Interviewer: The target is the toxin CcdB from Betaproteobacteria.

Target sequence: MQYDVFDNPSPRTRDTYPYVLDIQSDLLRSLPTRMVAPLAATSLAASQLPSRLCPVIPINGRKLTLVPFEAAPLDKRFLKKSIANAKNRADDIVAAMDAVISGI

Starting nanobody, numbered sequentially: QVQLQESGGGLVQPGGSLRLSCAASGSFIGIIDAGWYRQAPGKQREQVATIDLLSRTDYADSVKGRFTISRDNAKNTVYLQMNSLKPEDTAVYYCNAFFLLGSGREEESWGQGTQVTVSS

Backbone model:
């Protein structure tokens, strides 16, 4: 489901990027992959990036920084059970993706 | 259950290039993370390059700009392109990967290693 949050499947990067956010439209649910963007631990986010480009998203009481320019397709079989959904922040997430494409 | 086999090592002159391949086999859904490590005689094994399932890479400072890790998920193969080789790059190179198994469990595996020798 769009805006679902999953544990980062990568053992090597999980400390820096605890989760991935599904940003792909549910109209594309038949595809074997989902477009995901990493949610970075806030203490590791670049301090000079605009907040519109890299918004802070609270997930289960933890503040995480969306990194939209690192979005990539991921095979659905790597995405286990969703641990949260960030649809309540959809406008900020869409604005971040727009900033990647259009600039600030 | 899963196995890694390196190839592409050998003897090369300083300034030369080699491409290492690491072919995965066995029963698994796919490769999660992969990496290349090396061990020179009398030294500890060190990380050379890693790549995750989103294709994010990390390199040891000593190889940045000269080595490139890549992966081909359709072939279940990980590569290390090594350019501008130096005598200091002489080592046994090991492939490492984490796999997602059909059970949903993760399994780590190491290859047997391939020798790279850089000498005039």
């Amino acid at each position: 489901m769009q805006y679902d949050v999953f544990d980062n499947p990568s053992p090597r990067t999980r400390d820096t990027y605890p989760y991935v956010l599904d940003i792909q439209s549910d109209l594309l649910r038949s595809l074997p992959t989902r477009m995901v963007a990493p949610l970075a631990a806030t203490s590791l986010a670049a301090s000079q990036l605009p907040s519109r480009l890299c918004p802070v998203i609270p997930i289960n009481g933890r503040k995480l920084t969306l990194v939209p320019f690192e979005a990539a397709p991921l095979d659905k079989r790597f995405l286990k059970k969703s641990i949260a959904n960030a649809k309540n922040r959809a406008d900020d997430i869409v604005a971040a993706m727009d900033a990647v494409i259009s600039g600030i | 259950q899963v196995q890694l086999q390196e190839s592409g090592g050998g003897l090369v002159q300083p300034g030369g290039s080699l491409r290492l391949s690491c072919a995965a086999s066995g029963s698994f859904i796919g490769i999660i993370d992969a990496g290349w490590y090396r061990q020179a005689p009398g030294k500890q094994r060190e990380q050379v390059a890693t790549i995750d399932l989103l294709s994010r890479t990390d390199y040891a400072d000593s190889v940045k700009g000269r080595f490139t890790i890549s992966r081909d998920n359709a072939k279940n193969t990980v590569y290390l392109q090594m350019n501008s080789l130096k005598p200091e790059d002489t080592a046994v190179y090991y492939c490492n990967a984490f796999f997602l198994l059909g059970s949903g469990r993760e399994e780590e595996s190491w290859g047997q290693g391939t020798q790279v020798t850089v000498s005039s």

Designer: All structures and binding outcomes here are computed predictions, not measurements.

Interviewer: What does I31E/L54Y/G104V do to the nanobody?

Designer: It makes a far poorer predicted binder, so we keep the start. Binder L54 lay against target V36, A72 and L74, G104's backbone hydrogen-bonded to target K80, and I31 grazed target F78. The mutant has no reliable pose, leaving the cause unclear.

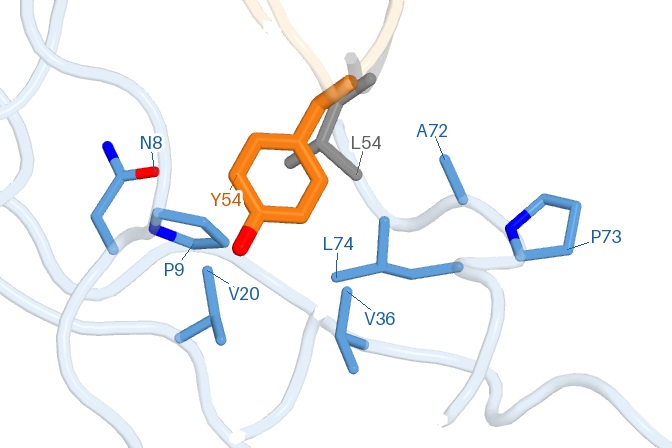
L54Y overlaid on the earlier pose near target V36, A72 and L74, with the old side chain gray, the new orange and target residues blue. Dashes in these pictures mark polar contacts in a single prediction; the discussion ignores those that don't recur across predictions.

Interviewer: And A34K/D52N/R56Y?

Designer: Predicted binding is greatly reduced, and the start stays. Binder A34 brushed target R12, D52 touched target T13, and R56 formed a salt bridge with target E70. No dependable pose emerges, but tyrosine cannot make that bridge, and lysine near R12 might be repelled.

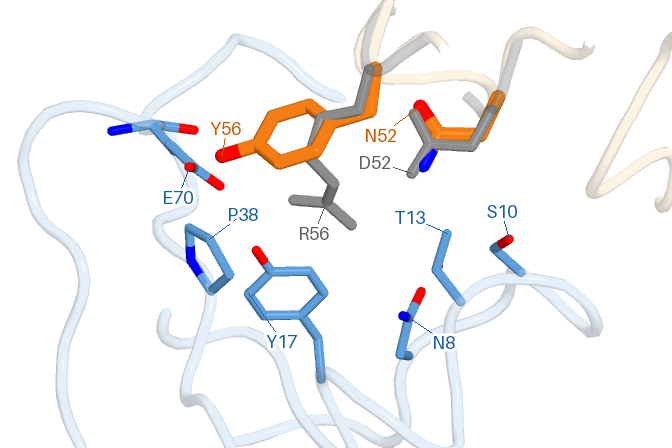
R56Y and D52N overlaid on the earlier pose, with target T13, Y17 and E70.

Interviewer: What about D52N/G104L?

Designer: That is expected to hurt badly, so we drop it. Again the pose is uncertain. Removing the charge beside target T13 could matter, as could replacing the flexible glycine that bonded to target K80.

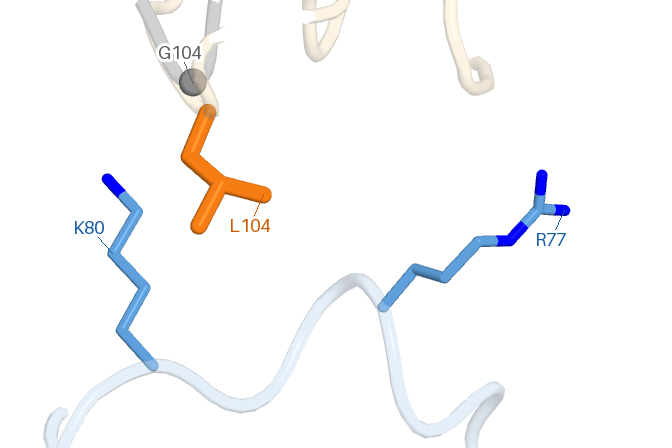
G104L overlaid on the earlier pose near target R77 and K80.

Interviewer: How does L53V/R56K fare?

Designer: It is a better predicted binder and becomes the working design. In CDR2, the smaller valine keeps leucine's contacts with target P9, L74 and F78, though not S10. Lysine preserves the salt bridge to target E70 and also packs against it, while binder D52 gains a hydrogen bond to target T13. The loop may simply fit better.

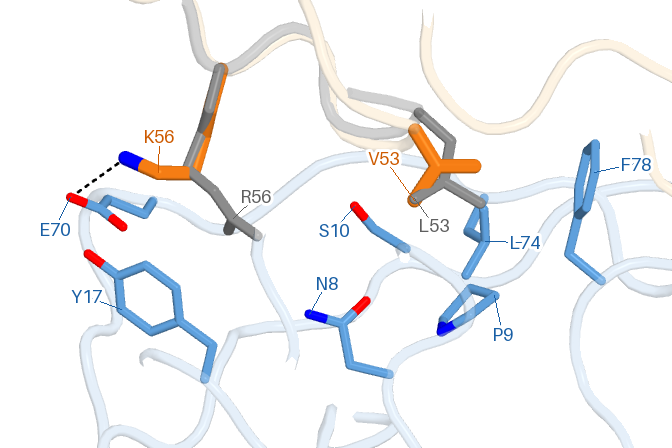
L53V and R56K with target P9, E70, L74 and F78.

Interviewer: Next, I32L/S55G/F98Y?

Designer: Predicted binding is improved, and we carry these mutations forward. Binder L32, in CDR1, trades target S10 for P9 and P11 while keeping F78, a nonpolar setting that suits leucine. Y98, in CDR3, rests against target P11 and R12. Position 55 has no lasting contact before or after. The credit can't be divided among them.

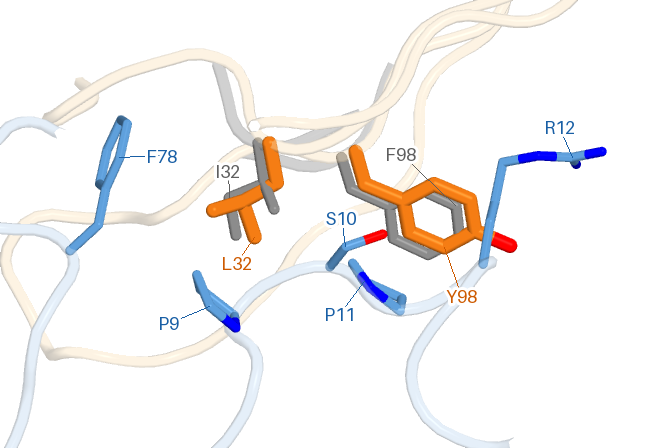
I32L and F98Y with target P9, P11, R12 and F78.

Interviewer: What happens with D52T/L54F/L100D?

Designer: It is expected to help, and this is now the working design. Binder L54 was touching target A72 and L74; phenylalanine also reaches N8, P9, S10, V20 and V36, apparently filling a largely nonpolar pocket. D100 stays against target F78 and adds a salt bridge to K80. These gains seem to outweigh the hydrogen bonds lost from binder 52 to target T13 and from binder G104 to K80.

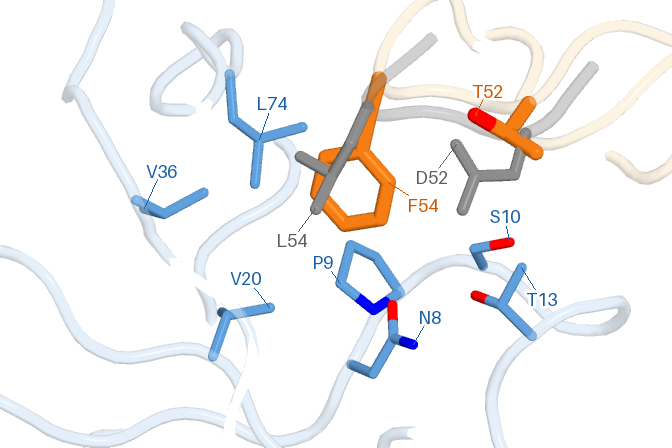
L54F and D52T with target N8, P9, T13, V20, V36 and L74.

Interviewer: And T52S/Y98E/E106H?

Designer: A much poorer predicted binder, which we discard. Binder H106 touches target P11 but gives up glutamate's salt bridge to R14. E98 puts a charge against that proline in place of a ring, and S52 has no stable contact. The hydrogen bond from framework Y37 to target R12 also goes.

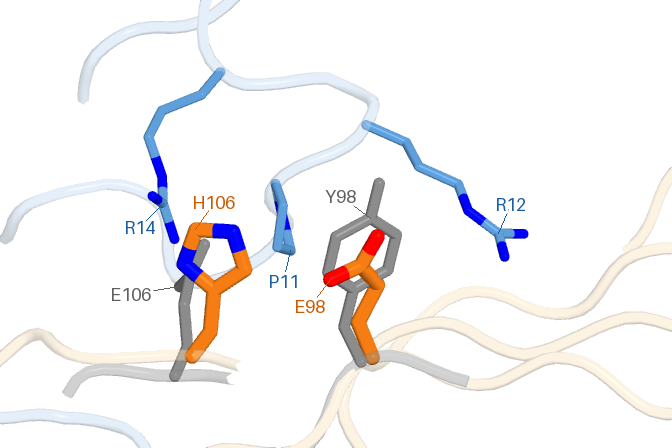
Y98E and E106H with target P11, R12 and R14.

Interviewer: What does I31L/Y98F give?

Designer: Predicted binding is essentially unchanged, so the working design stands. Either residue at binder 31 only skims target F78. F98 keeps the contact with target P11 and adds R12, suggesting that tyrosine's hydroxyl is dispensable.

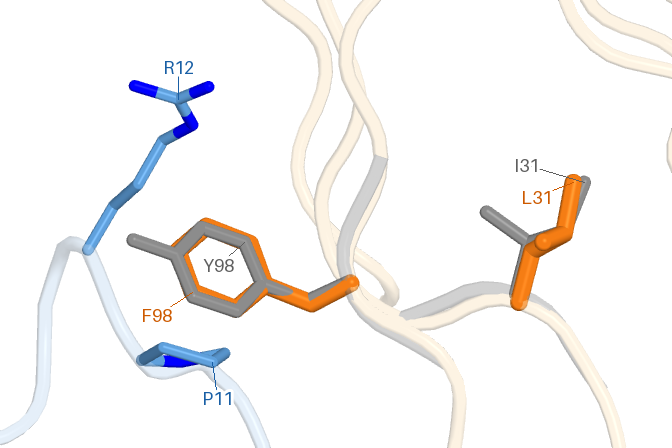
Y98F and I31L with target P11 and R12.

Interviewer: How about L32F/D100L?

Designer: Predicted binding falls sharply, and we keep neither. Binder L100 still touches target F78 but cannot bridge to K80. F32 swaps target P11 for P9, while binder V53 loses P9 and F54 loses N8 and V20. The larger ring may be crowding CDR2.

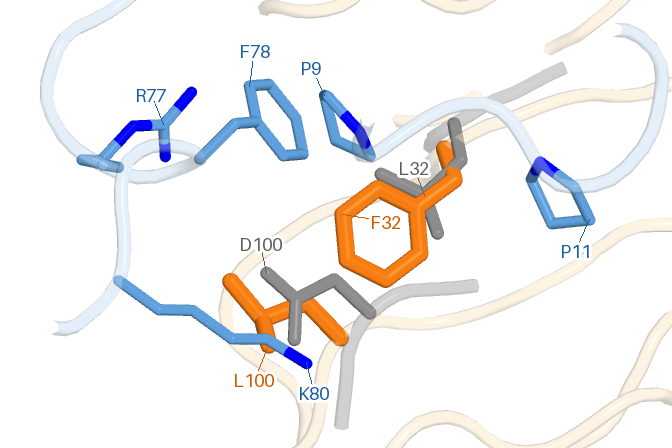
L32F and D100L with target P9, P11, F78 and K80.

Interviewer: V53M/Y98I?

Designer: This pair is expected to hurt considerably and is set aside. Both new side chains keep their predecessors' partners, so direct contacts don't explain it. Elsewhere, binder N96 loses its hydrogen bond to target R12, D33 loses P11 and F54 loses V20, hinting at a looser fit.

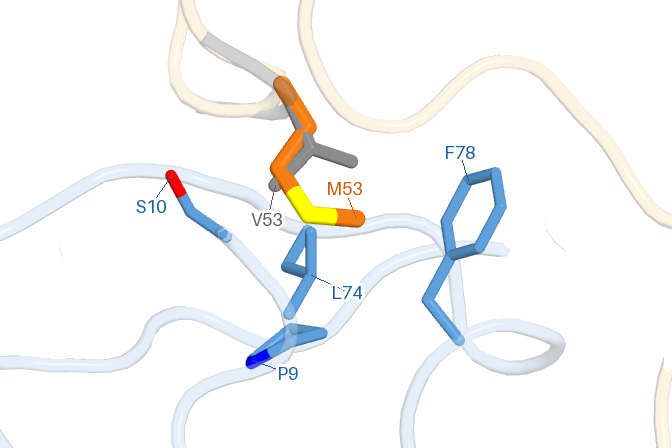
V53M with target P9, S10, L74 and F78.

Interviewer: What comes of I29Y/T52G/F54L?

Designer: The design is a far poorer predicted binder, so it goes no further. Of the pocket that phenylalanine filled, binder L54 retains only target L74, plausibly a major cost. G52 makes no consistent contact, and Y29 keeps its backbone hydrogen bond to target R77 but loses isoleucine's packing there.

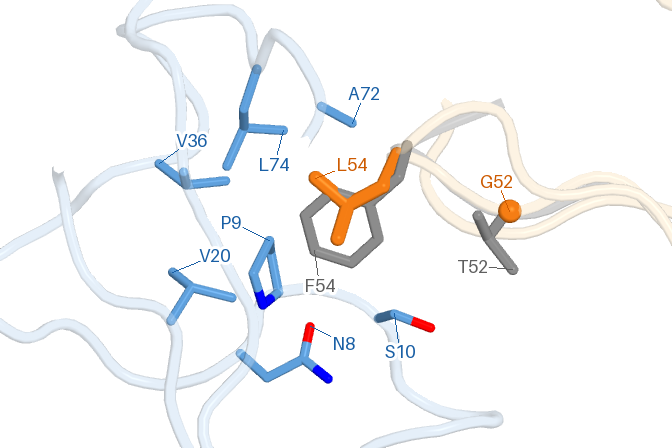
F54L and T52G with target N8, P9, V20, V36 and L74.

Interviewer: And D33N/F54Y?

Designer: Predicted binding is strongly reduced, and we drop both. The pose shifts. Binder Y54 hydrogen-bonds to target N8 but leaves V20. Neutral N33 keeps the bond to target S10, yet R12 loses its contacts with binder 33, Y37, T50 and N96. Aspartate's charge may help hold that arginine, though the tyrosine could also drive the shift.

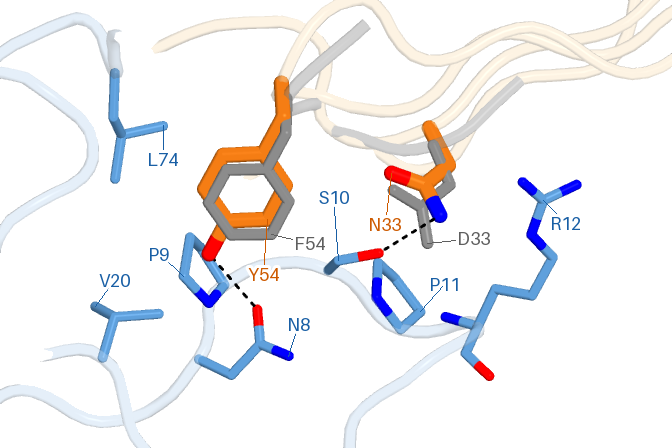
F54Y and D33N with target N8, S10, R12 and V20.

Interviewer: What about I29L/T50I/Y98L?

Designer: It is a poorer predicted binder and isn't kept. Binder L29 holds the backbone bond to target R77 without packing against it, and D100 slips off target F78. I50 and L98 still meet target R12 and P11 respectively, so subtler differences in shape may contribute.

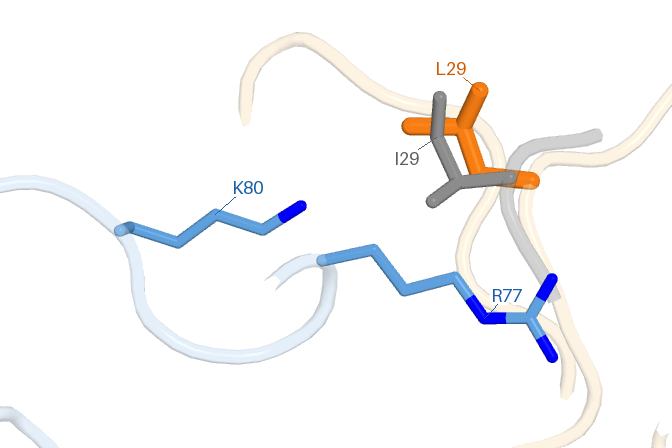
I29L with target R77 and K80.

Interviewer: How does D33E/D100T do?

Designer: It is expected to hurt a great deal, so the working design holds. Binder E33 forms a salt bridge with target R12 but loses aspartate's hydrogen bond to that residue's backbone, perhaps because it is too long. T100 gives up the bridge to target K80 and hardly reaches F78, although binder G104 regains its bond to K80.

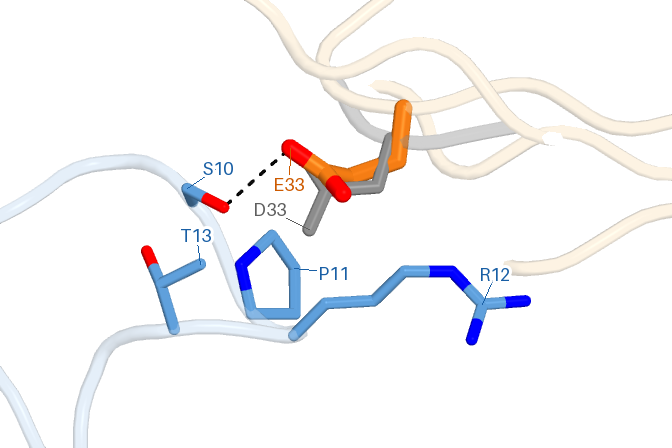
D33E with target S10, P11 and R12.

Interviewer: And I29N/Y98F?

Designer: Predicted binding stays about the same, and we adopt neither. Binder N29 replaces packing on target R77 with a hydrogen bond to its backbone, possibly an even trade. F98 again lies against target P11 and R12.

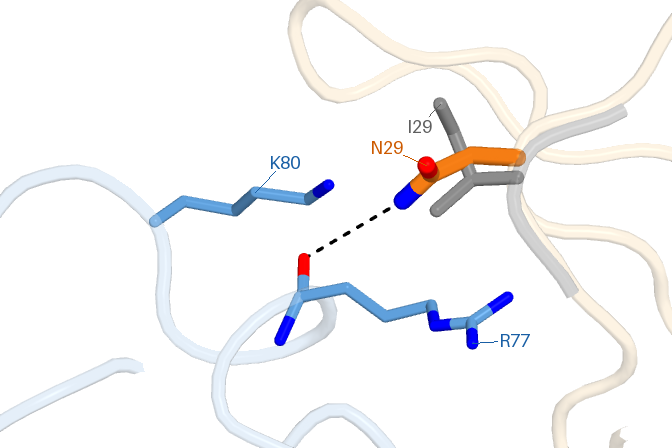
I29N with target R77 and K80.

Interviewer: What does L32R/V53L do?

Designer: Predicted binding is reduced, so we leave it. Binder R32 loses target P11 and brings a positive charge close to R14 and K80, where repulsion is likely. L53 keeps valine's partners, but neighbouring F54 loses target N8 and V20.

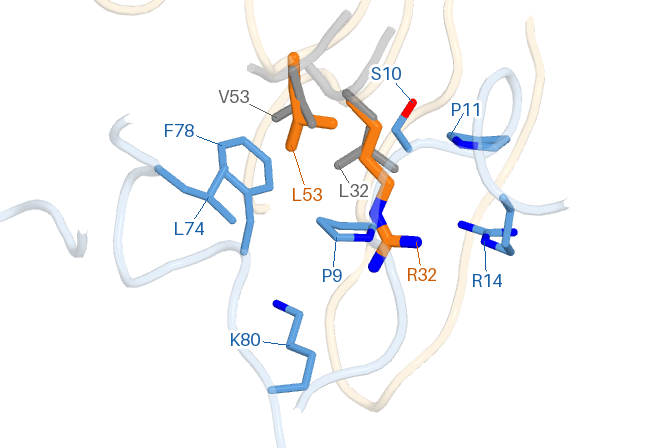
V53L and L32R with target P9, R14, F78 and K80.

Interviewer: D33T/Y98K/D100Q?

Designer: That gives a much poorer predicted binder, also discarded. With no trustworthy pose, I can only infer why: it removes the acids facing target R12 and K80 and adds a lysine near target P11, on an already positive surface.

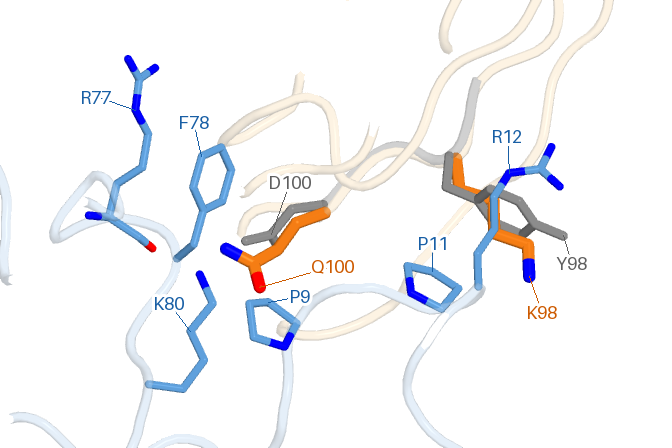
D100Q and Y98K overlaid on the earlier pose, with target P11, R12 and K80.

Interviewer: And G30E/L32V?

Designer: Predicted binding drops steeply, and the working design remains. Binder E30 gains a salt bridge to target R77 and packs against F78, but I29 loses both its backbone bond and its packing with R77. The shorter V32 keeps target F78 and loses P11. The new bridge apparently cannot make up for a disturbed CDR1.

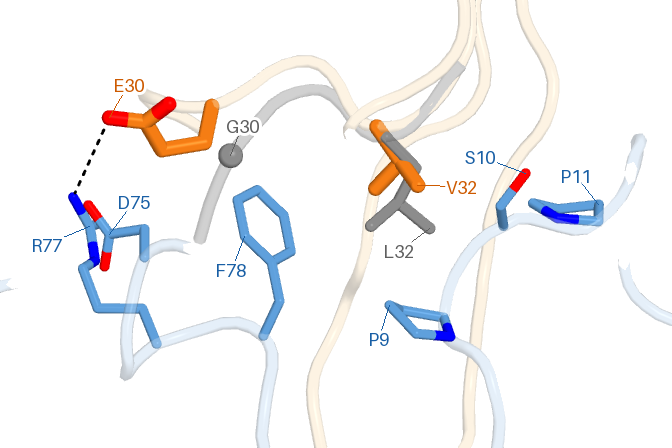
L32V and G30E with target P11, R77 and F78.

Interviewer: Which design is best overall?

Designer: The one carrying I32L/D52T/L53V/L54F/S55G/R56K/F98Y/L100D, a far better predicted binder than the start, with a confidently modelled interface.

Its sequence: QVQLQESGGGLVQPGGSLRLSCAASGSFIGILDAGWYRQAPGKQREQVATITVFGKTDYADSVKGRFTISRDNAKNTVYLQMNSLKPEDTAVYYCNAYFDLGSGREEESWGQGTQVTVSS

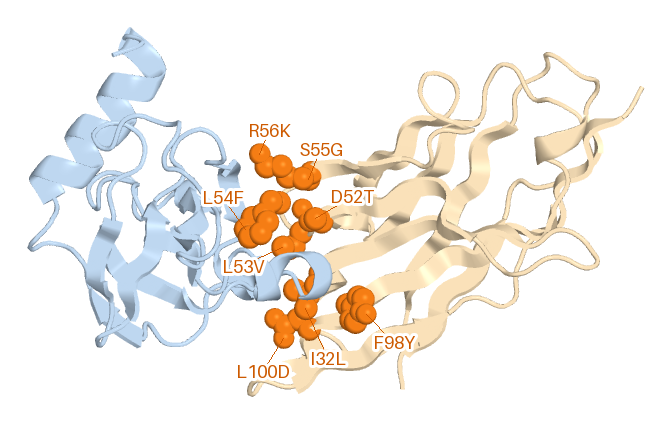
The whole final complex, with the target pale blue, the binder pale orange and side chains that differ from the start as orange spheres.

Interviewer: What does this target want from a binder?

Designer: The predictions favor close nonpolar packing combined with well-placed charges. Binder F54 fills the pocket around target V20, V36, A72 and L74. V53 and L32 cover target P9, P11 and F78 between them, and an aromatic ring at binder 98, tyrosine or phenylalanine, sits on P11.

Target R12 is held by binder D33, Y37, T50 and N96. Salt bridges join binder D100 to target K80, E106 to R14, and K56 to E70, while the backbone of binder 29 bonds to target R77.

Since the mutations came in groups, individual effects are inferred. Still, the predictions argue against replacing the acids at binder 33, 100 and 106, putting a positive charge at 32, enlarging 32 or 53, exchanging F54 for leucine or tyrosine, or losing the ring at 98. They favor keeping this network intact over gaining a new salt bridge at its expense.